# Mutating a minibinder against a zinc-ribbon protein

The target was a zinc-ribbon domain-containing protein from Sphingomonadaceae.

Target sequence: MSWSVRFKDLSDFGRYDANLMAFCWCGHKGVLDAHKVGRWFYCFRWNTTFEMLGMHLRCSRCGNHPKRWGPTPFPPDRPEWMASEQNWARLVRRLRG

Starting binder sequence: DDEEERAERAYRELARAYEAGGAPAAERLLAPVLDADEGFFNLLYFFMRARRAEHPELFEVMRRFVRERRAQ

A model of the two together, with the target as the first chain:
Amino acid sequence: MSWSVRFKDLSDFGRYDANLMAFCWCGHKGVLDAHKVGRWFYCFRWNTTFEMLGMHLRCSRCGNHPKRWGPTPFPPDRPEWMASEQNWARLVRRLRG
Amino acid sequence: DDEEERAERAYRELARAYEAGGAPAAERLLAPVLDADEGFFNLLYFFMRARRAEHPELFEVMRRFVRERRAQ
Repeated sequence: MSWSVRFKDLSDFGRYDANLMAFCWCGHKGVLDAHKVGRWFYCFRWNTTFEMLGMHLRCSRCGNHPKRWGPTPFPPDRPEWMASEQNWARLVRRLRG
Repeated sequence: DDEEERAERAYRELARAYEAGGAPAAERLLAPVLDADEGFFNLLYFFMRARRAEHPELFEVMRRFVRERRAQ
């Protein structure tokens, strides 16, 4: 079973307890909390199809979209995601109203 | 599809190692895979997770390997 076949949509990450790993052209990689990414995509009405996930991600070091991305069993990276916690509160408020 | 075939080959190799030398033998094969291509390692993890009923002990080797790397 190919990777893309099993992970067709962002919602599949929760089903397999997977986080989102992204690899940048600059060599940087990052692991994002898939639940929080899902909340962002939902808030902004972004396409959650697996193939489209990278279009809305940016490397924290160089600003480019990632070269590739996929599921990972490893835990999310700490600070960039945590620094967005304040923005998460705003996103939740938008979802409700 | 090439990555799925690669995952199948890696899985068979891990299973053979397990049958020959148990958990330590299979574990020794995992570190080079992770170091060489983390994206492929992740694919292999979920490939094995989906098939864990076929070889629960081998998947447990993979789970422990990941857990130990997370504890850094």

All structures and effects on binding described here came from computational prediction, not from measurement at the bench.

## The binder's first and last helices

The first trial made Glu3Pro near the start of binder helix 1, where the glutamate had no stable contact with the target. Computed binding stayed about level, so the starting design remained the running best. Proline made no lasting contact either, and was probably tolerated because it fits the first turn of a helix.

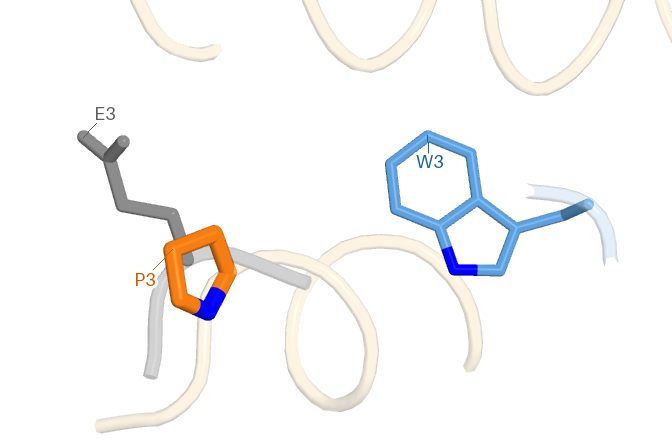
Glu3Pro near target Trp3, with the old side chain in gray, the new one in orange and the target residue in blue. Throughout, dashed lines are the polar contacts of just the one model drawn; the text counts only contacts that most of the models share.

In helix 4, Arg70Lys replaced an arginine that lay against target Pro75. The variant ranked alongside the running best and was set aside. Lysine touched target Phe74 and Pro75, so one long, basic side chain apparently stood in for another.

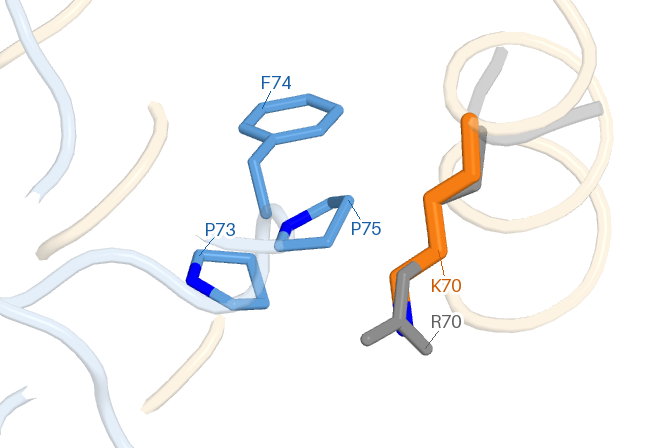
Arg70Lys with target Pro73, Phe74 and Pro75.

Glu3Tyr put an aromatic ring in place of the unengaged glutamate in helix 1. It was expected neither to help nor to hurt. Tyrosine also found no steady partner, suggesting that this position contributed little.

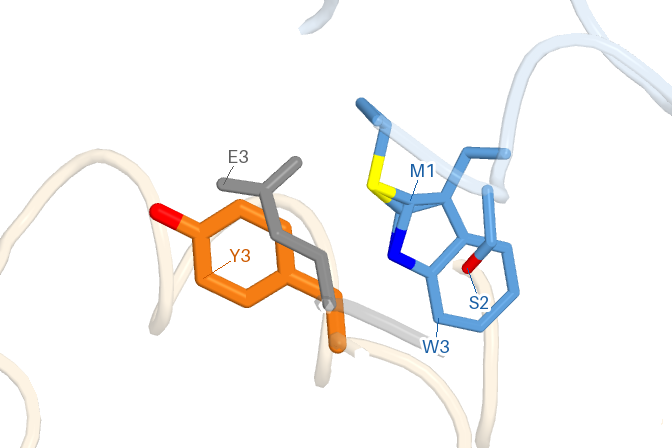
Glu3Tyr with target Met1, Ser2 and Trp3.

## Helix 3 and the loop before it

Asp37His changed a binder loop residue that formed a salt bridge with target Arg68. The ranking hardly moved. Histidine kept no regular contact with the target, which implied that the bridge from this loop was dispensable.

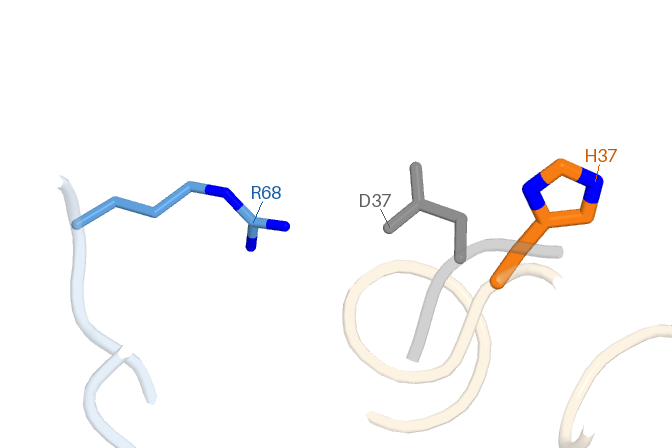
Asp37His beside target Arg68.

Phe41Ile altered a helix 3 residue whose ring rested on target Phe74. The mutant was predicted to bind worse and was dropped. Isoleucine still touched Phe74, but packing was lost between binder Glu38 and target Lys29, and between binder Phe46 and target Tyr16. The shorter, beta-branched side chain may have changed how the whole helix was seated.

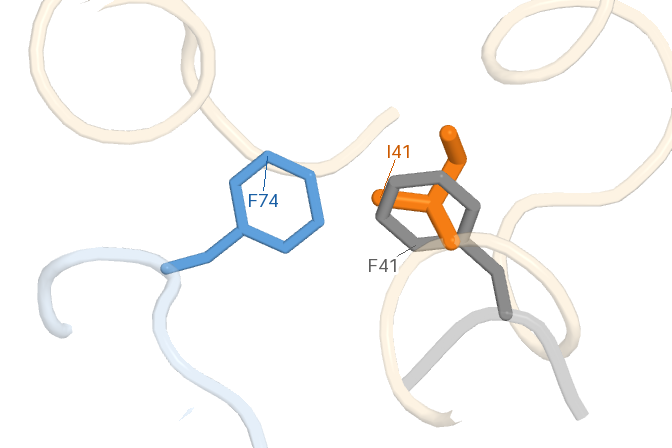
Phe41Ile beside target Phe74.

## Facing the target's N-terminus

Binder Glu4 lay against target Met1 and Ser2 and hydrogen-bonded to the Ser2 backbone. Trimming it with Glu4Ala left computed binding essentially unchanged. Alanine retained none of these interactions, so they were probably worth little, as is common at a chain end.

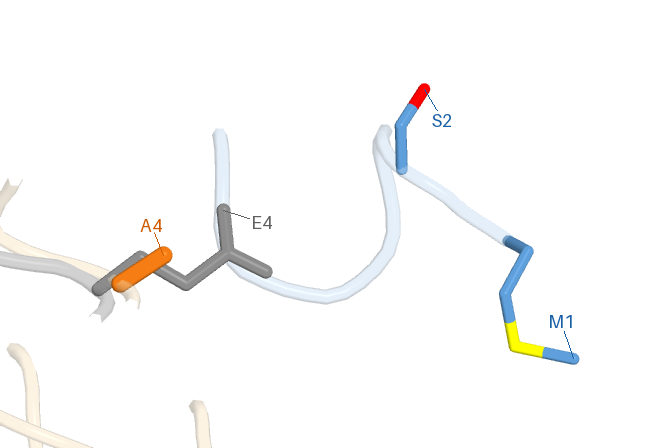
Glu4Ala with target Met1 and Ser2.

Glu4Trp replaced that same partner of target Met1 and Ser2 with a much bulkier residue. By the score it was neither superior nor inferior. The indole settled on target Val5, apparently trading one modest contact for another.

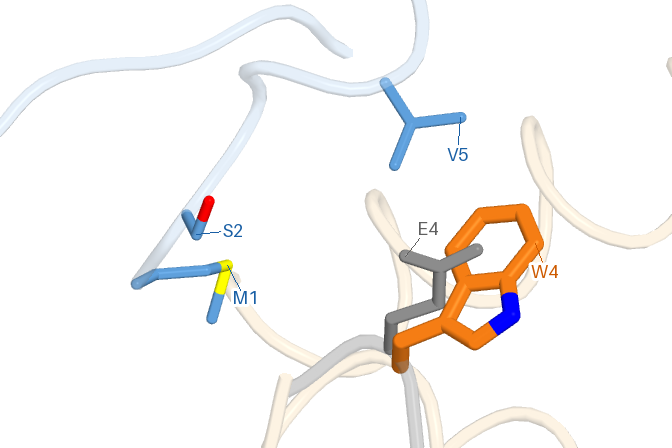
Glu4Trp with target Met1, Ser2 and Val5.

## Around the rim

Arg69Gln changed a helix 4 arginine that only grazed target Phe74. The design was predicted to bind about as well as before. Glutamine sat more fully against the ring, but a polar side chain there may have offered little net gain.

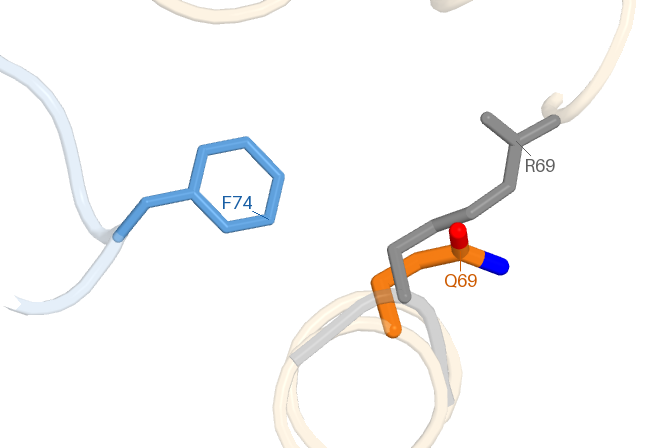
Arg69Gln next to target Phe74.

In helix 3, Ala50Gln lengthened a residue with no persistent target contact. This made no real difference to the ranking. Glutamine just brushed target Trp3, probably too lightly to matter.

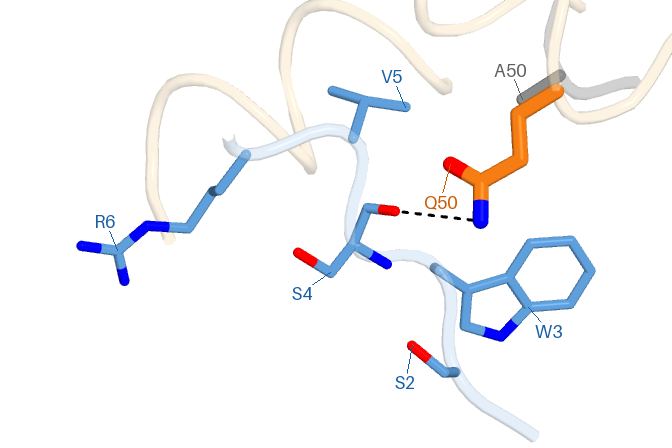
Ala50Gln with target Ser2 through Arg6.

Asp37Asn neutralized the loop aspartate that paired with target Arg68 while preserving its shape. Computed binding held steady. Like histidine, asparagine did not engage the target, strengthening the inference that position 37 needed no charge.

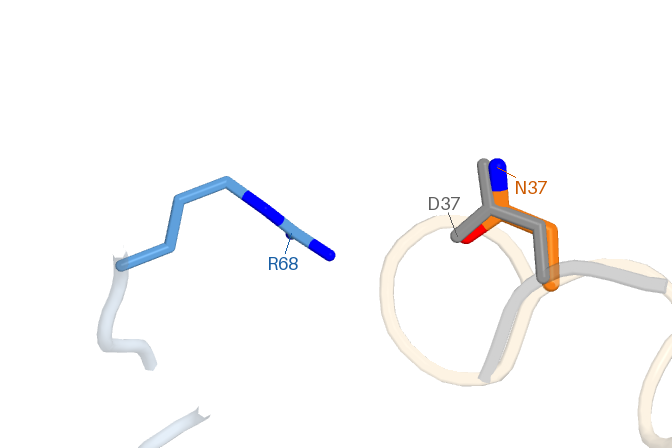
Asp37Asn beside target Arg68.

Glu4Asn put a shorter amide in place of the glutamate contacting target Met1 and Ser2. It ranked level with the running best. Asparagine skimmed target Ser2 and Trp3. Elsewhere, binder Asn42 gained packing and a hydrogen bond to the backbone at target Pro71, while binder Leu43 came off target Trp3, changes that may have offset each other.

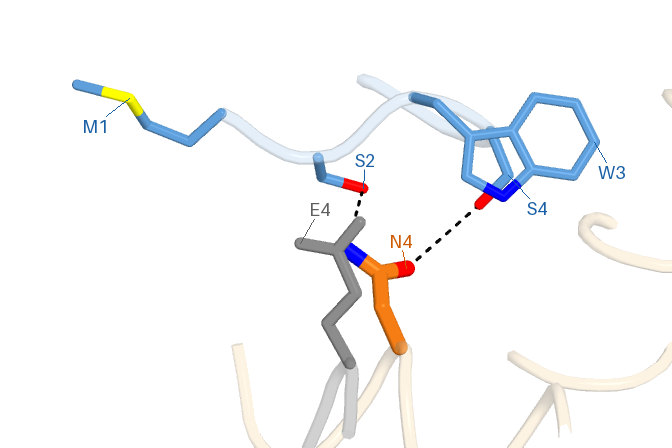
Glu4Asn with target Met1, Ser2, Trp3 and Ser4.

## Along helix 3

Phe47Gln removed a binder ring that had only glancing contact with target Met1. No appreciable effect on binding was predicted, and the starting design was still the running best. Both the glutamine and binder Ala7 now leaned on target Trp3, so extra contact with that tryptophan did not seem sufficient for a gain.

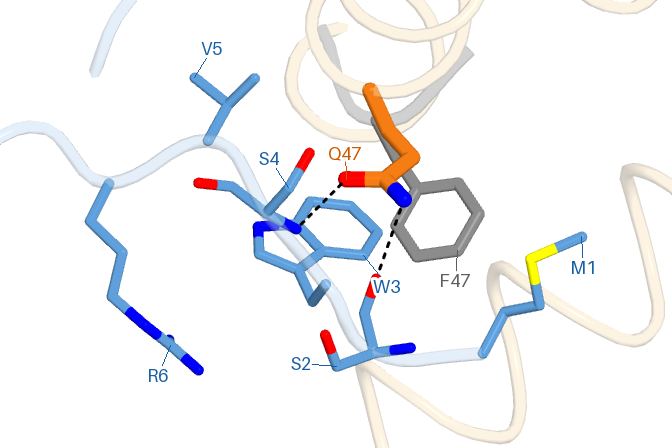
Phe47Gln with target Met1 through Arg6.

Asn42Phe replaced a binder asparagine that hydrogen-bonded to target Thr72 and fitted against Thr72 and Pro73. Computed binding went down sharply, and the mutation was rejected. The binder could no longer be placed on the target with confidence, so there were no new contacts to interpret. Most likely the ring was too large for this snug site, and it could not supply the side-chain hydrogen bond.

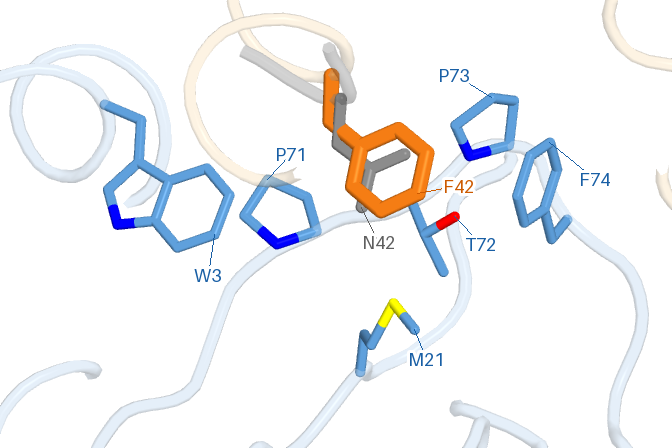
Asn42Phe with target Trp3, Met21 and Pro71 through Phe74.

Gly39Glu added a side chain early in helix 3, where glycine scarcely reached target Phe23 and Arg68. This design was predicted to bind better and became the running best. The glutamate lay against target Met1, Phe23 and Arg68 and formed a salt bridge with the arginine. Binder Glu3 also picked up target Met1, and binder Glu4 formed a salt bridge with target Arg6. The gain plausibly came from filling a gap while pairing charges, though replacing glycine may also have steadied the helix.

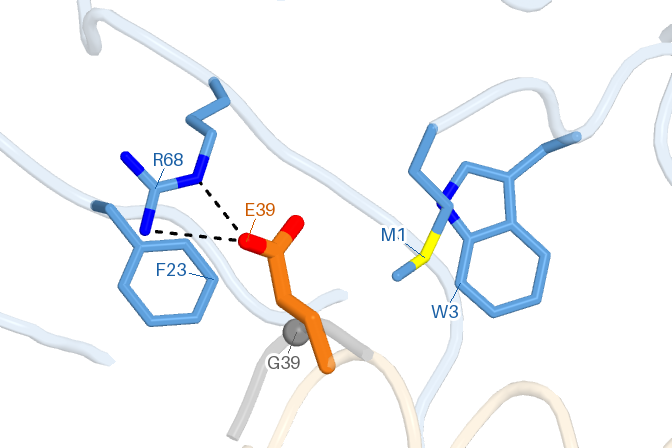
Gly39Glu with target Met1, Trp3, Phe23 and Arg68.

## Helix 4 and the loop before it

With Glu39 carried forward, His55Asn changed a binder loop residue that did not engage the target. The variant was comparable by the score and was not kept. Asparagine stayed out of the interface too, and the contact between binder Glu3 and target Met1 disappeared at no evident cost.

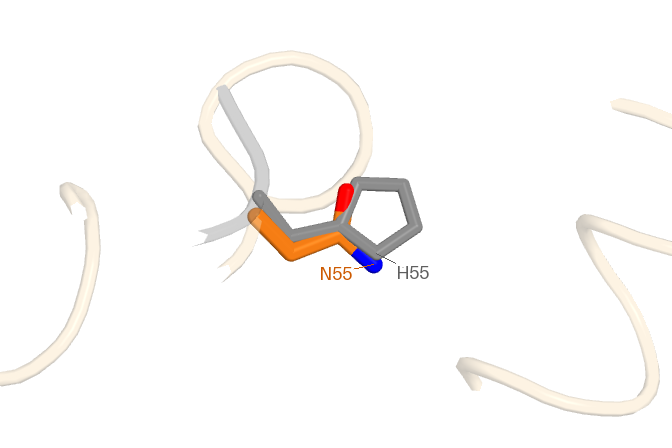
His55Asn, with no target residue near enough to be drawn.

Arg70Ala shortened the helix 4 arginine, which in the running best no longer made a consistent target contact. The mutant ranked higher and took over as the running best. Alanine tucked against target Pro75. Since arginine and lysine had each touched that proline in earlier designs, contact alone did not explain the gain. Perhaps a small, helix-favoring residue met the ring without the cost of confining a long, charged chain.

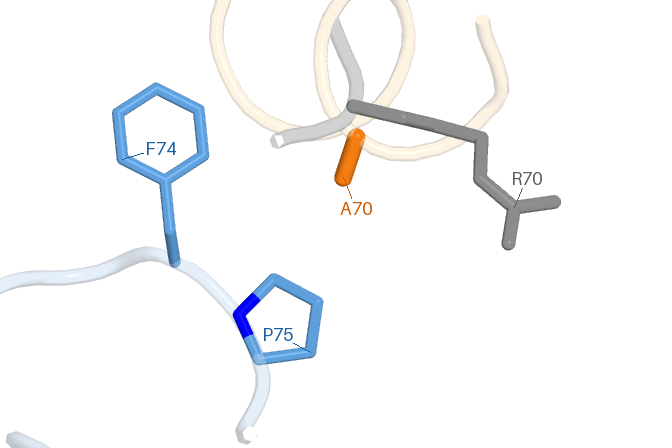
Arg70Ala with target Phe74 and Pro75.

## Around target Trp3

On the design carrying Glu39 and Ala70, Phe47Ala removed a ring that now just grazed target Arg6. Computed binding was little changed, and the running best stood. Binder Ala47, Glu8, Tyr11 and Arg51 gathered against target Trp3, while binder Leu43 left it and binder Glu4 lost its bridge to target Arg6. This looked like an exchange between similarly favorable arrangements.

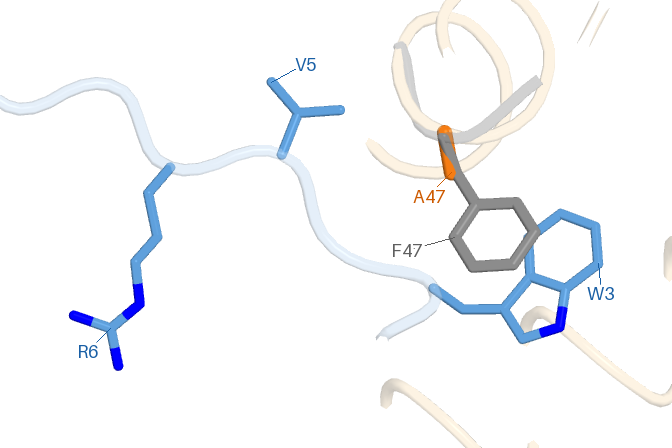
Phe47Ala with target Trp3, Val5 and Arg6.

Ala7Ile enlarged a helix 1 residue that lacked a steady target partner. It ranked about even with the running best and was not adopted. Isoleucine made only slight contact with target Trp3, and binder Asn42 gained a hydrogen bond to the backbone of target Pro71, apparently without much benefit.

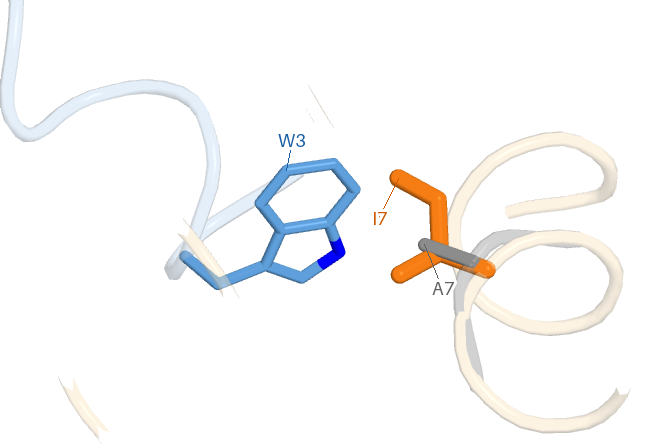
Ala7Ile near target Trp3.

## The interface as a whole

The best design overall combined Gly39Glu and Arg70Ala. It ranked far higher than the start, and its interface was predicted with confidence.

Final binder sequence: DDEEERAERAYRELARAYEAGGAPAAERLLAPVLDADEEFFNLLYFFMRARRAEHPELFEVMRRFVRERAAQ

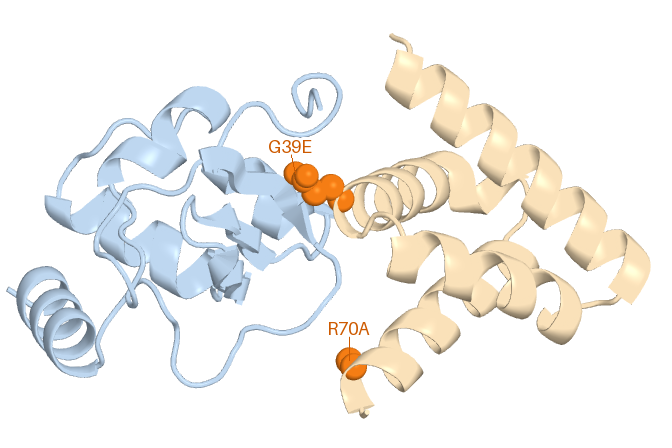
The final complex, with the target in pale blue, the binder in pale orange and the side chains introduced by Gly39Glu and Arg70Ala as orange spheres.

Binder helix 3 carried most of the modelled interface. Its Phe46 nestled among target Phe7, Tyr16, Ala18 and Pro71 through Pro73. Binder Tyr45 met target Pro73, while binder Glu38 and Arg49 formed salt bridges with target Lys29 and Asp17, respectively. From the neighboring helices, binder Leu34, Val66 and Arg69 surrounded target Phe74. Of these positions only 69 was mutated, so the case for the others rested on structure alone.

The predictions favored glutamate at binder position 39, able to lie along target Phe23 and pair with Arg68, and a small alanine at 70 against target Pro75. They also favored keeping an aromatic ring at 41 against target Phe74 and a compact, hydrogen-bonding asparagine at 42 against target Thr72. Mutations at binder positions 37, 55 and 69, or at 3, 4, 7, 47 and 50 near the target's N-terminus, made little difference. The choices to avoid, by these predictions, were a branched isoleucine at 41 and, above all, a bulky phenylalanine at 42.